# Designing a minibinder against a bacterial VOC domain-containing protein

Target sequence: MALVFDHVHLRSRDPEATAQWFADMLGAEIQRSIEQGKPRIDLVLGGARIFIASVSEGDGVNPPPALPCRGLDHFGLRVEGIDAVAAELKRKGVVFTKEPHTPRPGIRICFLRGPEDISIELLERSPAYA

Starting binder sequence: GPVTEEEVRAASRHYRKWIARLLRRDLREAAAAGDDSPETRRRIRRTMNRYKRTWQRFYREQMEKAREANRRARRQ

Computed backbone of the complex, before any changes:
């Protein structure tokens, strides 16, 4: 089997603000396009894609779930230098729901709250973390 | 593939409608939250104007590409 993880699909009440947050805070590249006569915003982040679909009132799309939730609770991004990255993100005003810490040997993590209350884990794997 | 002039115009129309809906929603939600100051309304409108400028540049570039592709097709 040759499956490869391709993307995460987000639904957003404001795709412009969502895309800009990922670009400004996480270094995502914004790609704008026209598909079948409609505007489209996509992101590239570390080789993976993030698609952003617009949500309007009356579309029947549920609000973000309370976390922790069953199913998709968060997604993770690998980082090098997690403490320096976290310090920079705090300076930029990013909301943290958990500060950088070492929950077990070999891994250091933190959690961010993104647009639409998306939970994003940053993680660094290193044998130096005891 | 390359977008057509018609697709660019259609995308621009969709975007303008989306901006109008977003403006109305944001103003309504600000009023409902008790945050209905002139300063808040100005901030919301400035955000919409910024979105418009970003996409106006993008549509202009896409239209230029569509027109160039059409000119090349007519020469062949």
């Amino acid at each position: 089997m040759a499956l490869v993880f391709d993307h995460v699909h987000l639904r957003s009440r404001d795709p412009e603000a969502t895309a800009q947050w990922f670009a400004d805070m996480l270094g995502a590249e914004i790609q704008r396009s026209i598909e079948q006569g409609k505007p489209r915003i996509d992101l590239v982040l570390g080789g993976a894609r993030i698609f952003i679909a617009s949500v309007s009132e009356g579309d029947g799309v549920n609000p973000p779930p309370a976390l922790p939730c069953r199913g998709l609770d968060h997604f993770g991004l690998r980082v090098e230098g997690i403490d320096a990255v976290a310090a920079e993100l705090k300076r930029k005003g990013v909301v943290f729901t958990k500060e950088p810490h070492t929950p077990r040997p070999g891994i250091r993590i933190c959690f961010l709250r993104g647009p639409e209350d998306i939970s994003i884990e940053l993680l660094e794997r290193s044998p130096a973390y005891a | 593939g390359p977008v057509t002039e018609e697709e660019v115009r259609a995308a621009s129309r969709h975007y303008r409608k989306w901006i109008a809906r977003l403006l109305r929603r944001d103003l309504r939600e600000a009023a409902a939250a008790g945050d209905d100051s002139p300063e808040t309304r100005r901030r919301i409108r400035r955000t919409m104007n910024r979105y418009k400028r970003t996409w106006q540049r993008f549509y202009r570039e896409q239209m230029e590409k569509a027109r160039e592709a059409n000119r090349r097709a007519r020469r062949q």

Every structure and change in binding here is a computational prediction, not an experimental observation.

## The two helices and the target's Ile34–Lys38 stretch

We begin with Ala11Tyr/His14Gln/Arg25Lys in the binder's first helix. Ala11 nestles against the target's Ile34 and Lys38 and shares a backbone hydrogen bond with Gly37; His14 touches target Lys38, and Arg25 hydrogen-bonds to target Arg13's backbone. Predicted affinity falls sharply. The model cannot place this variant reliably, though tyrosine may simply be too bulky for alanine's spot.

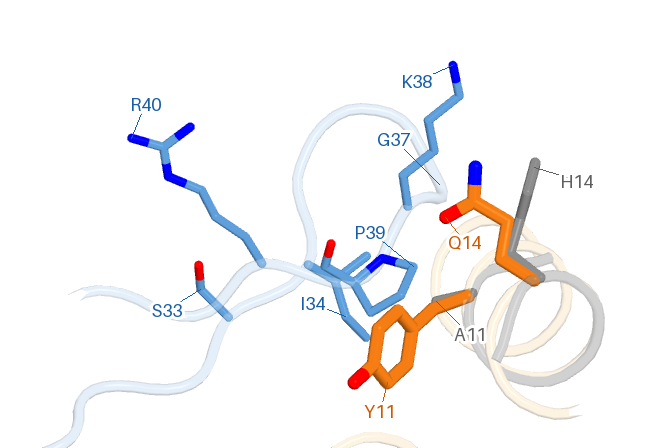
Ala11Tyr/His14Gln laid onto the earlier pose near target Ile34, Gly37 and Lys38, with old side chains gray, new ones orange and target residues blue. Dashes in these pictures mark polar contacts in a single prediction; the text follows the consensus of the predictions, so the two can differ.

Next comes Val8Met/Ala11Ser/Thr54Glu. Val8, like Ala11, touches the target's Ile34, while Thr54, on the second helix, meets target Arg32. The result is a large predicted loss. Ser11 keeps alanine's contacts, but Met8 only grazes Ile34. Glu54 pairs with Arg32 yet approaches the target's Glu16, a possible repulsion, and distant salt bridges to target Arg13 and Glu57 disappear.

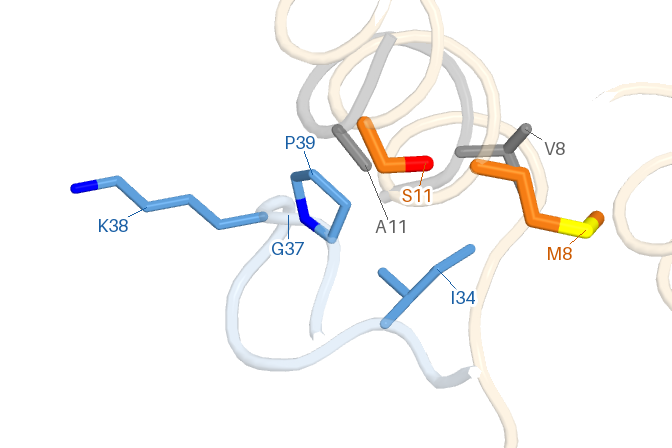
Val8Met/Ala11Ser beside target Ile34, Gly37, Lys38 and Pro39.

Val8Met/Phe58Asn/Tyr59Phe alters three residues touching the target's Ile34, with Phe58 also covering Arg32 and Ser33. By the model, this variant is much less likely to bind. No dependable pose emerges; losing Phe58's nonpolar ring is one plausible cause.

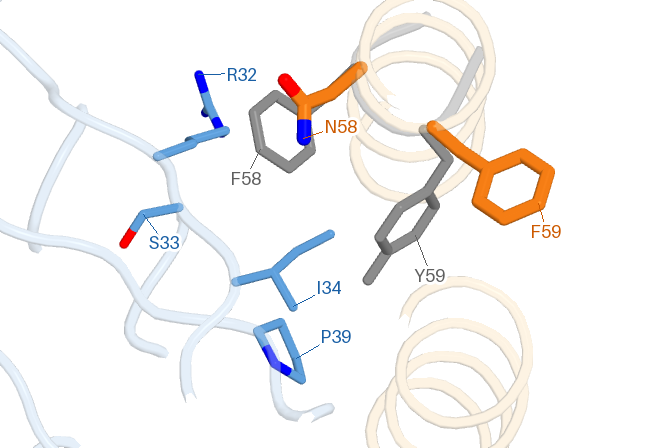
Phe58Asn/Tyr59Phe laid onto the earlier pose near target Arg32, Ser33 and Ile34.

Near the binder's N-terminus, Val3Ala/Glu7Arg replaces residues resting on the target's Ile34 and Gly37, respectively. Predicted affinity hardly moves, and the starting design remains the incumbent, our best so far. Both contacts survive, suggesting that this edge tolerates a smaller side chain at 3 and reversed charge at 7.

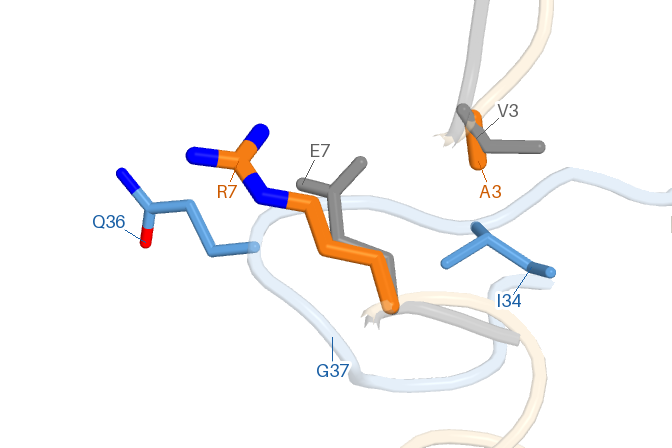
Val3Ala/Glu7Arg beside target Ile34, Gln36 and Gly37.

## The first helix, from the target's Arg13 to Pro39

In Val3Ile/Arg21Lys/Glu29Tyr, the outgoing Val3 touches target Ile34, Arg21 brushes target Ser56, and Glu29 forms a salt bridge with target Arg13. The variant is predicted to bind more weakly. Ile3 keeps its contact, Lys21 has no lasting partner, and Tyr29 hydrogen-bonds to the target's Glu57. That bond may be poor compensation for the lost charge pair.

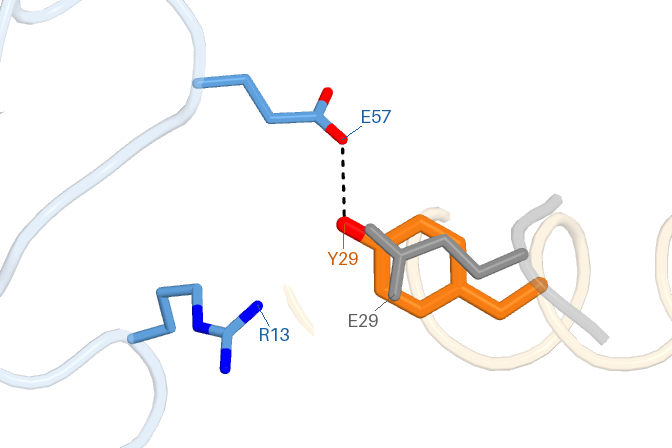
Glu29Tyr with target Arg13 and Glu57.

Now take Ser12Lys/Trp18Arg. Ser12 has no regular partner, whereas Trp18 lies against the target's Pro15 and Glu16 and hydrogen-bonds to Ser54. This brings a predicted gain, and the pair enters the incumbent. Arg18 touches Ser54 and hydrogen-bonds to the backbone of target Pro39, while the binder's Trp55 shifts from target Ile41 to Arg40. Arginine's reach may help, although Lys12, still without a partner, could contribute indirectly.

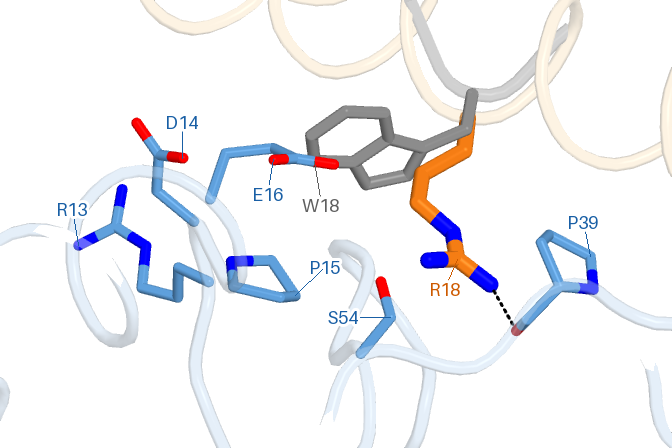
Trp18Arg among target Pro15, Glu16, Pro39 and Ser54.

Val3Arg/Arg18Glu changes the valine on target Ile34 and the arginine bonded to target Pro39. The variant ranks far worse. Arg3 leaves Ile34, and Glu18 scarcely reaches Pro39. Glutamate cannot donate a hydrogen bond to a backbone carbonyl, and its charge probably suits this acidic neighborhood poorly, but either mutation could be responsible.

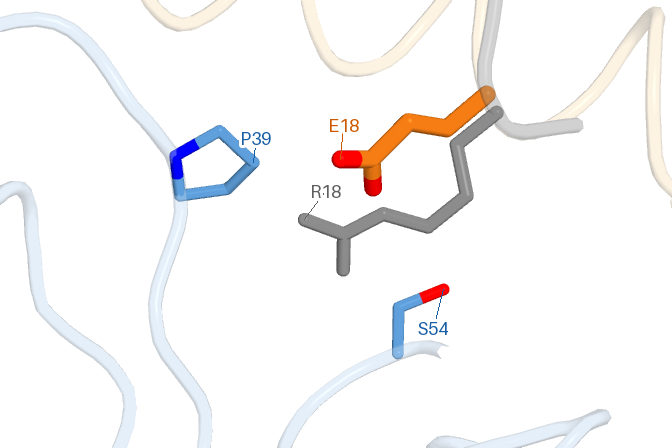
Arg18Glu near target Pro39 and Ser54.

Arg16Ala/Leu22Asn replaces an arginine with no steady contact and a leucine lying against the target's Asp14. Predicted binding is essentially unchanged, so neither is kept. Ala16 stays clear of the target, and Asn22 only skims it. The binder's Arg18 and Arg25 gain salt bridges to target Glu16 and Asp14, perhaps offsetting Tyr15's lost contacts with target Glu16 and Pro39.

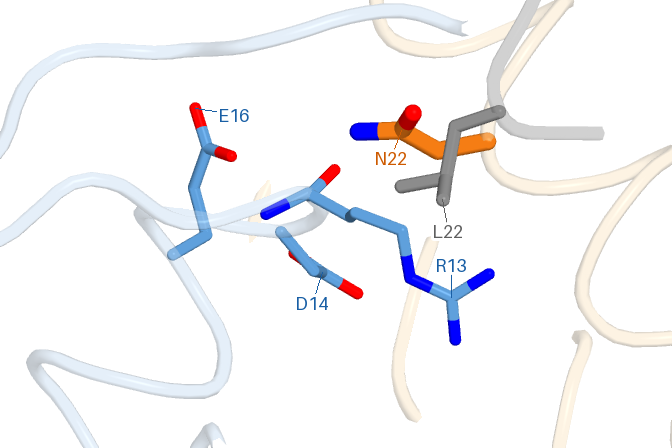
Leu22Asn near target Arg13, Asp14 and Glu16.

With Ala10Ser/His14Ile/Leu22Asn, the outgoing residues touch the target's Gly37, its Lys38 and Pro39, and its Asp14, respectively. The variant ranks level with the incumbent, which stays. Ser10 adds a hydrogen bond to Gly37's backbone, while Ile14 and Asn22 preserve the old contacts. The binder's Tyr15 and Tyr51 lose hydrogen bonds to target Glu16 and Asp14, however, possibly cancelling any benefit.

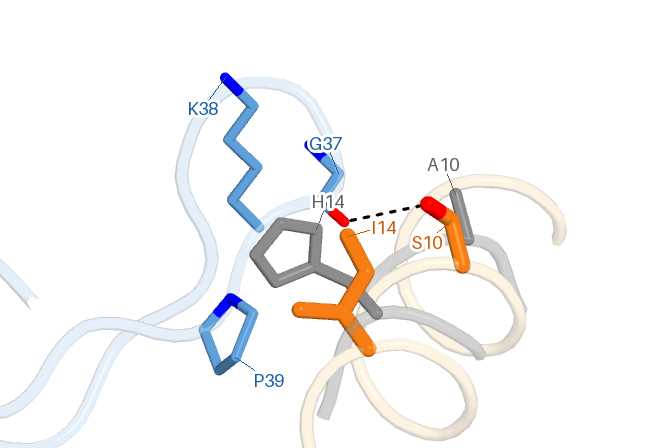
Ala10Ser/His14Ile beside target Gly37, Lys38 and Pro39.

Arg18Tyr/Leu22Phe puts rings in place of the arginine spanning target Pro39 and Ser54 and the leucine on target Asp14. Here predicted affinity drops steeply. Phe22 spreads over the target's Arg13, Asp14 and Pro15, but Tyr18 makes only glancing contacts, and the binder's Tyr15 loses its bond to target Glu16. Two rings one helical turn apart may crowd this surface.

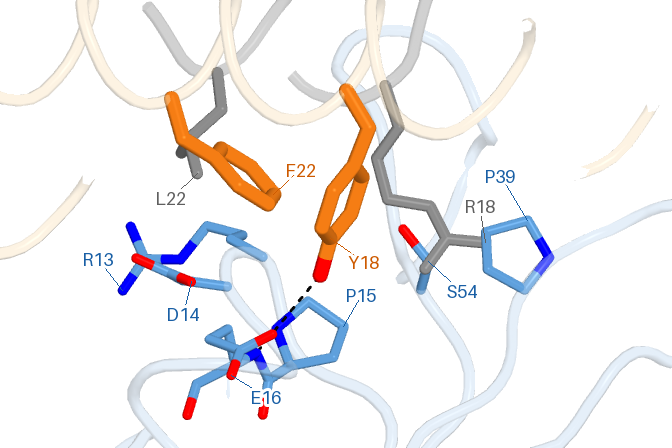
Arg18Tyr/Leu22Phe near target Arg13 through Glu16, Pro39 and Ser54.

Ala10Ser/His14Ile/Asn70Ala revisits the residues facing target Gly37, Lys38 and Pro39, and changes a second-helix asparagine with no steady contact. This variant is predicted to bind more tightly and becomes the incumbent. Ser10 again bonds to Gly37's backbone, Ile14 covers Lys38 and Pro39, and the binder's Ala11 and Arg18 gain packing against Pro39. Compared with the earlier trial of Ser10 and Ile14, Leu22 is retained and Ala70 added. Keeping leucine may preserve the tyrosine hydrogen bonds, or alanine may stabilize the helix from outside the interface; we cannot separate these explanations.

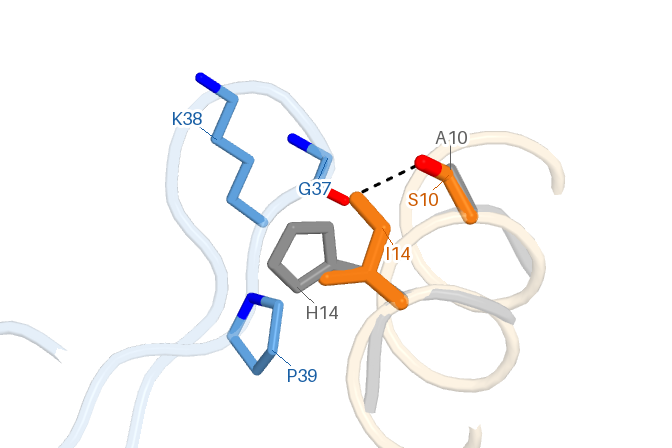
Ala10Ser/His14Ile against target Gly37, Lys38 and Pro39.

## The target's Asp14–Glu16 patch and Gly37 loop

Val8Phe/Tyr51Trp enlarges the valine on target Ile34 and the second-helix tyrosine that hydrogen-bonds to target Asp14 and leans on Glu16. A heavy predicted loss follows. Phe8 still touches Ile34, but Trp51 abandons Asp14, lying against the target's Glu16 and Gln20. The binder's Arg18 also loses its hold on target Pro39 and Ser54, so the added bulk may displace the helices.

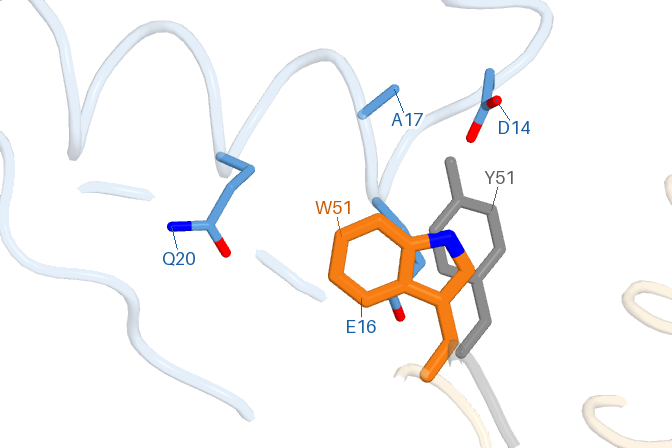
Tyr51Trp among target Asp14, Glu16, Ala17 and Gln20.

Arg18Tyr/Leu22Asn/Tyr51Arg replaces the arginine bonded to target Pro39 and two residues touching target Asp14. The model sees little difference, and the incumbent stands. Tyr18 rests on Pro39, Asn22 makes only faint contacts, and both Arg51 and the binder's Arg25 form salt bridges with Asp14. Those charge pairs may compensate for Arg18's departure. Notice that Tyr18 is tolerated in this company, so its earlier showing probably depended on context.

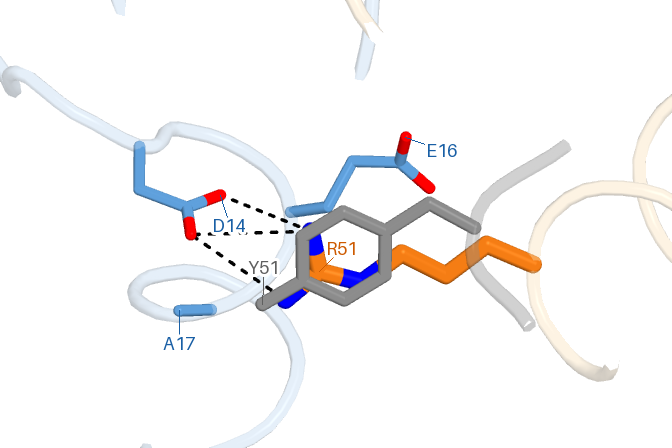
Tyr51Arg near target Asp14, Glu16 and Ala17.

Consider Ala11Val/Glu29Lys. Ala11 touches the target's Ile34 and Pro39 and bonds to Gly37 through its backbone; Glu29 pairs with target Arg13. Much weaker binding is predicted. Val11 touches more target residues but loses the backbone bond, Lys29 finds no partner, and the binder's Arg18 lets go of Pro39 and Ser54. Valine's branch may wedge the helix away, while lysine cannot replace an acid opposite arginine.

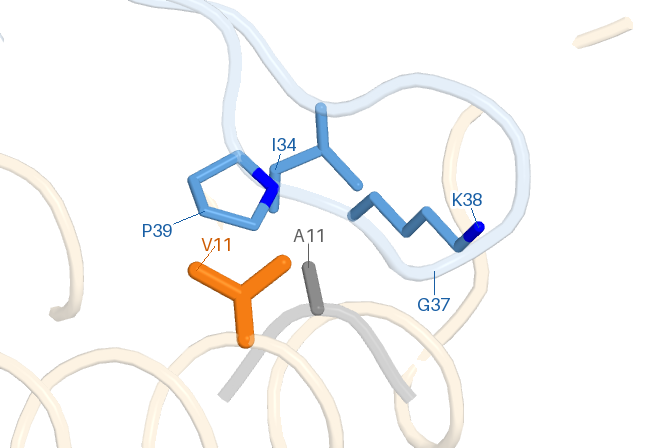
Ala11Val among target Ile34, Gly37, Lys38 and Pro39.

Ser10Leu/Arg18Gln/Leu22Met changes the residues bonded to the target's Gly37 and Pro39 backbones, plus the leucine on target Asp14. There is no clear predicted gain or loss, and none is adopted. Leu10 and Met22 maintain the packing, while Gln18 hydrogen-bonds to target Ser54. Both bonds to the target's backbone thus appear dispensable in this combination.

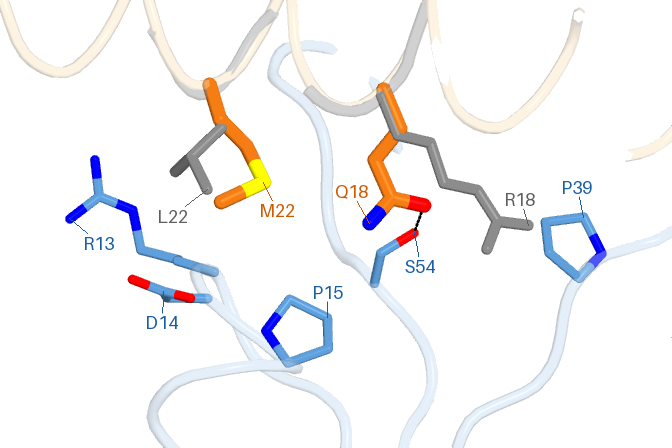
Arg18Gln/Leu22Met near target Arg13, Asp14, Pro15, Pro39 and Ser54.

Ser10Tyr/Glu29Asp/Tyr51Glu replaces the partners of the target's Gly37, Arg13 and Asp14, respectively. Binding becomes far less likely, by the model. Without a trustworthy pose we can only speculate: Glu51 may repel the target's Asp14 and Glu16, Asp29 may fall short of Arg13, and Tyr10 may crowd the loop.

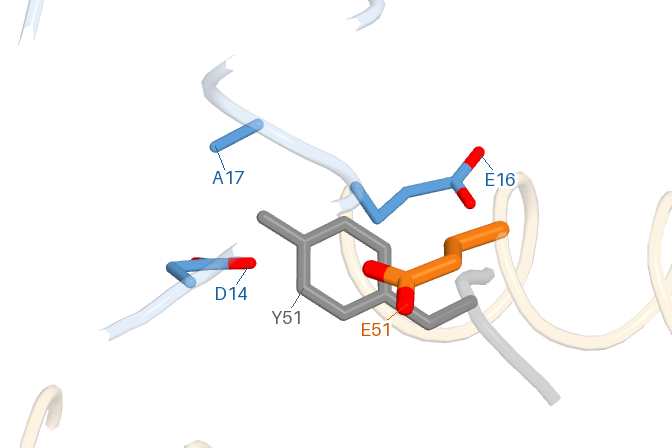
Tyr51Glu with target Asp14, Glu16 and Ala17.

## The whole interface

The best design carries Ala10Ser/Ser12Lys/His14Ile/Trp18Arg/Asn70Ala. It ranks far better than the start, with a confidently predicted interface.

Its sequence: GPVTEEEVRSAKRIYRKRIARLLRRDLREAAAAGDDSPETRRRIRRTMNRYKRTWQRFYREQMEKAREAARRARRQ

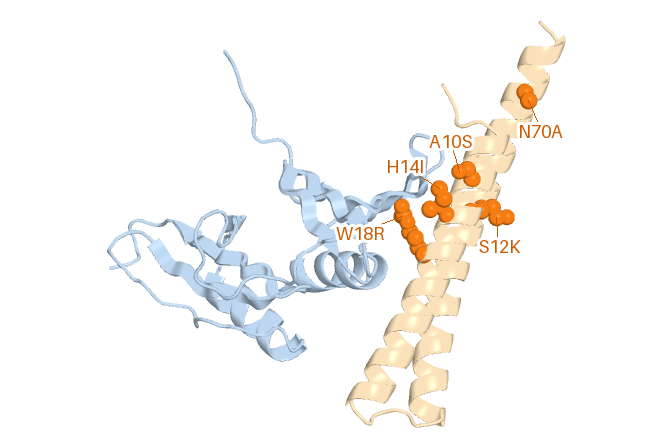
The final complex, with the target pale blue, the binder pale orange and side chains differing from the start as orange spheres.

So what does this target want? Since mutations always came in groups, the lessons are inferences. Around the target's Ile34, the predictions favor nonpolar packing from the binder's Val8, Phe58 and Tyr59, with Trp55 nearby on target Arg32, Pro39 and Arg40. They favor alanine at 11, its backbone bonded to target Gly37; every variant with something larger at 8 or 11 ranks far worse. Ser10 and Ile14 suit the target's Gly37–Pro39 stretch, although some other residues are tolerated there.

Toward the target's Asp14 and Glu16, the predictions favor hydrogen-bond donors: the binder's Tyr15, Trp55 and Tyr51, with arginine acceptable at 51 in one combination. Arginine is the preferred choice at 18, though glutamine or tyrosine can serve in the right setting. Farther along, they favor keeping the binder's Glu29 paired with target Arg13, and Arg28 with target Glu57. They argue against acids at binder positions 18, 51 and 54, tryptophan at 51, and rings at both 18 and 22.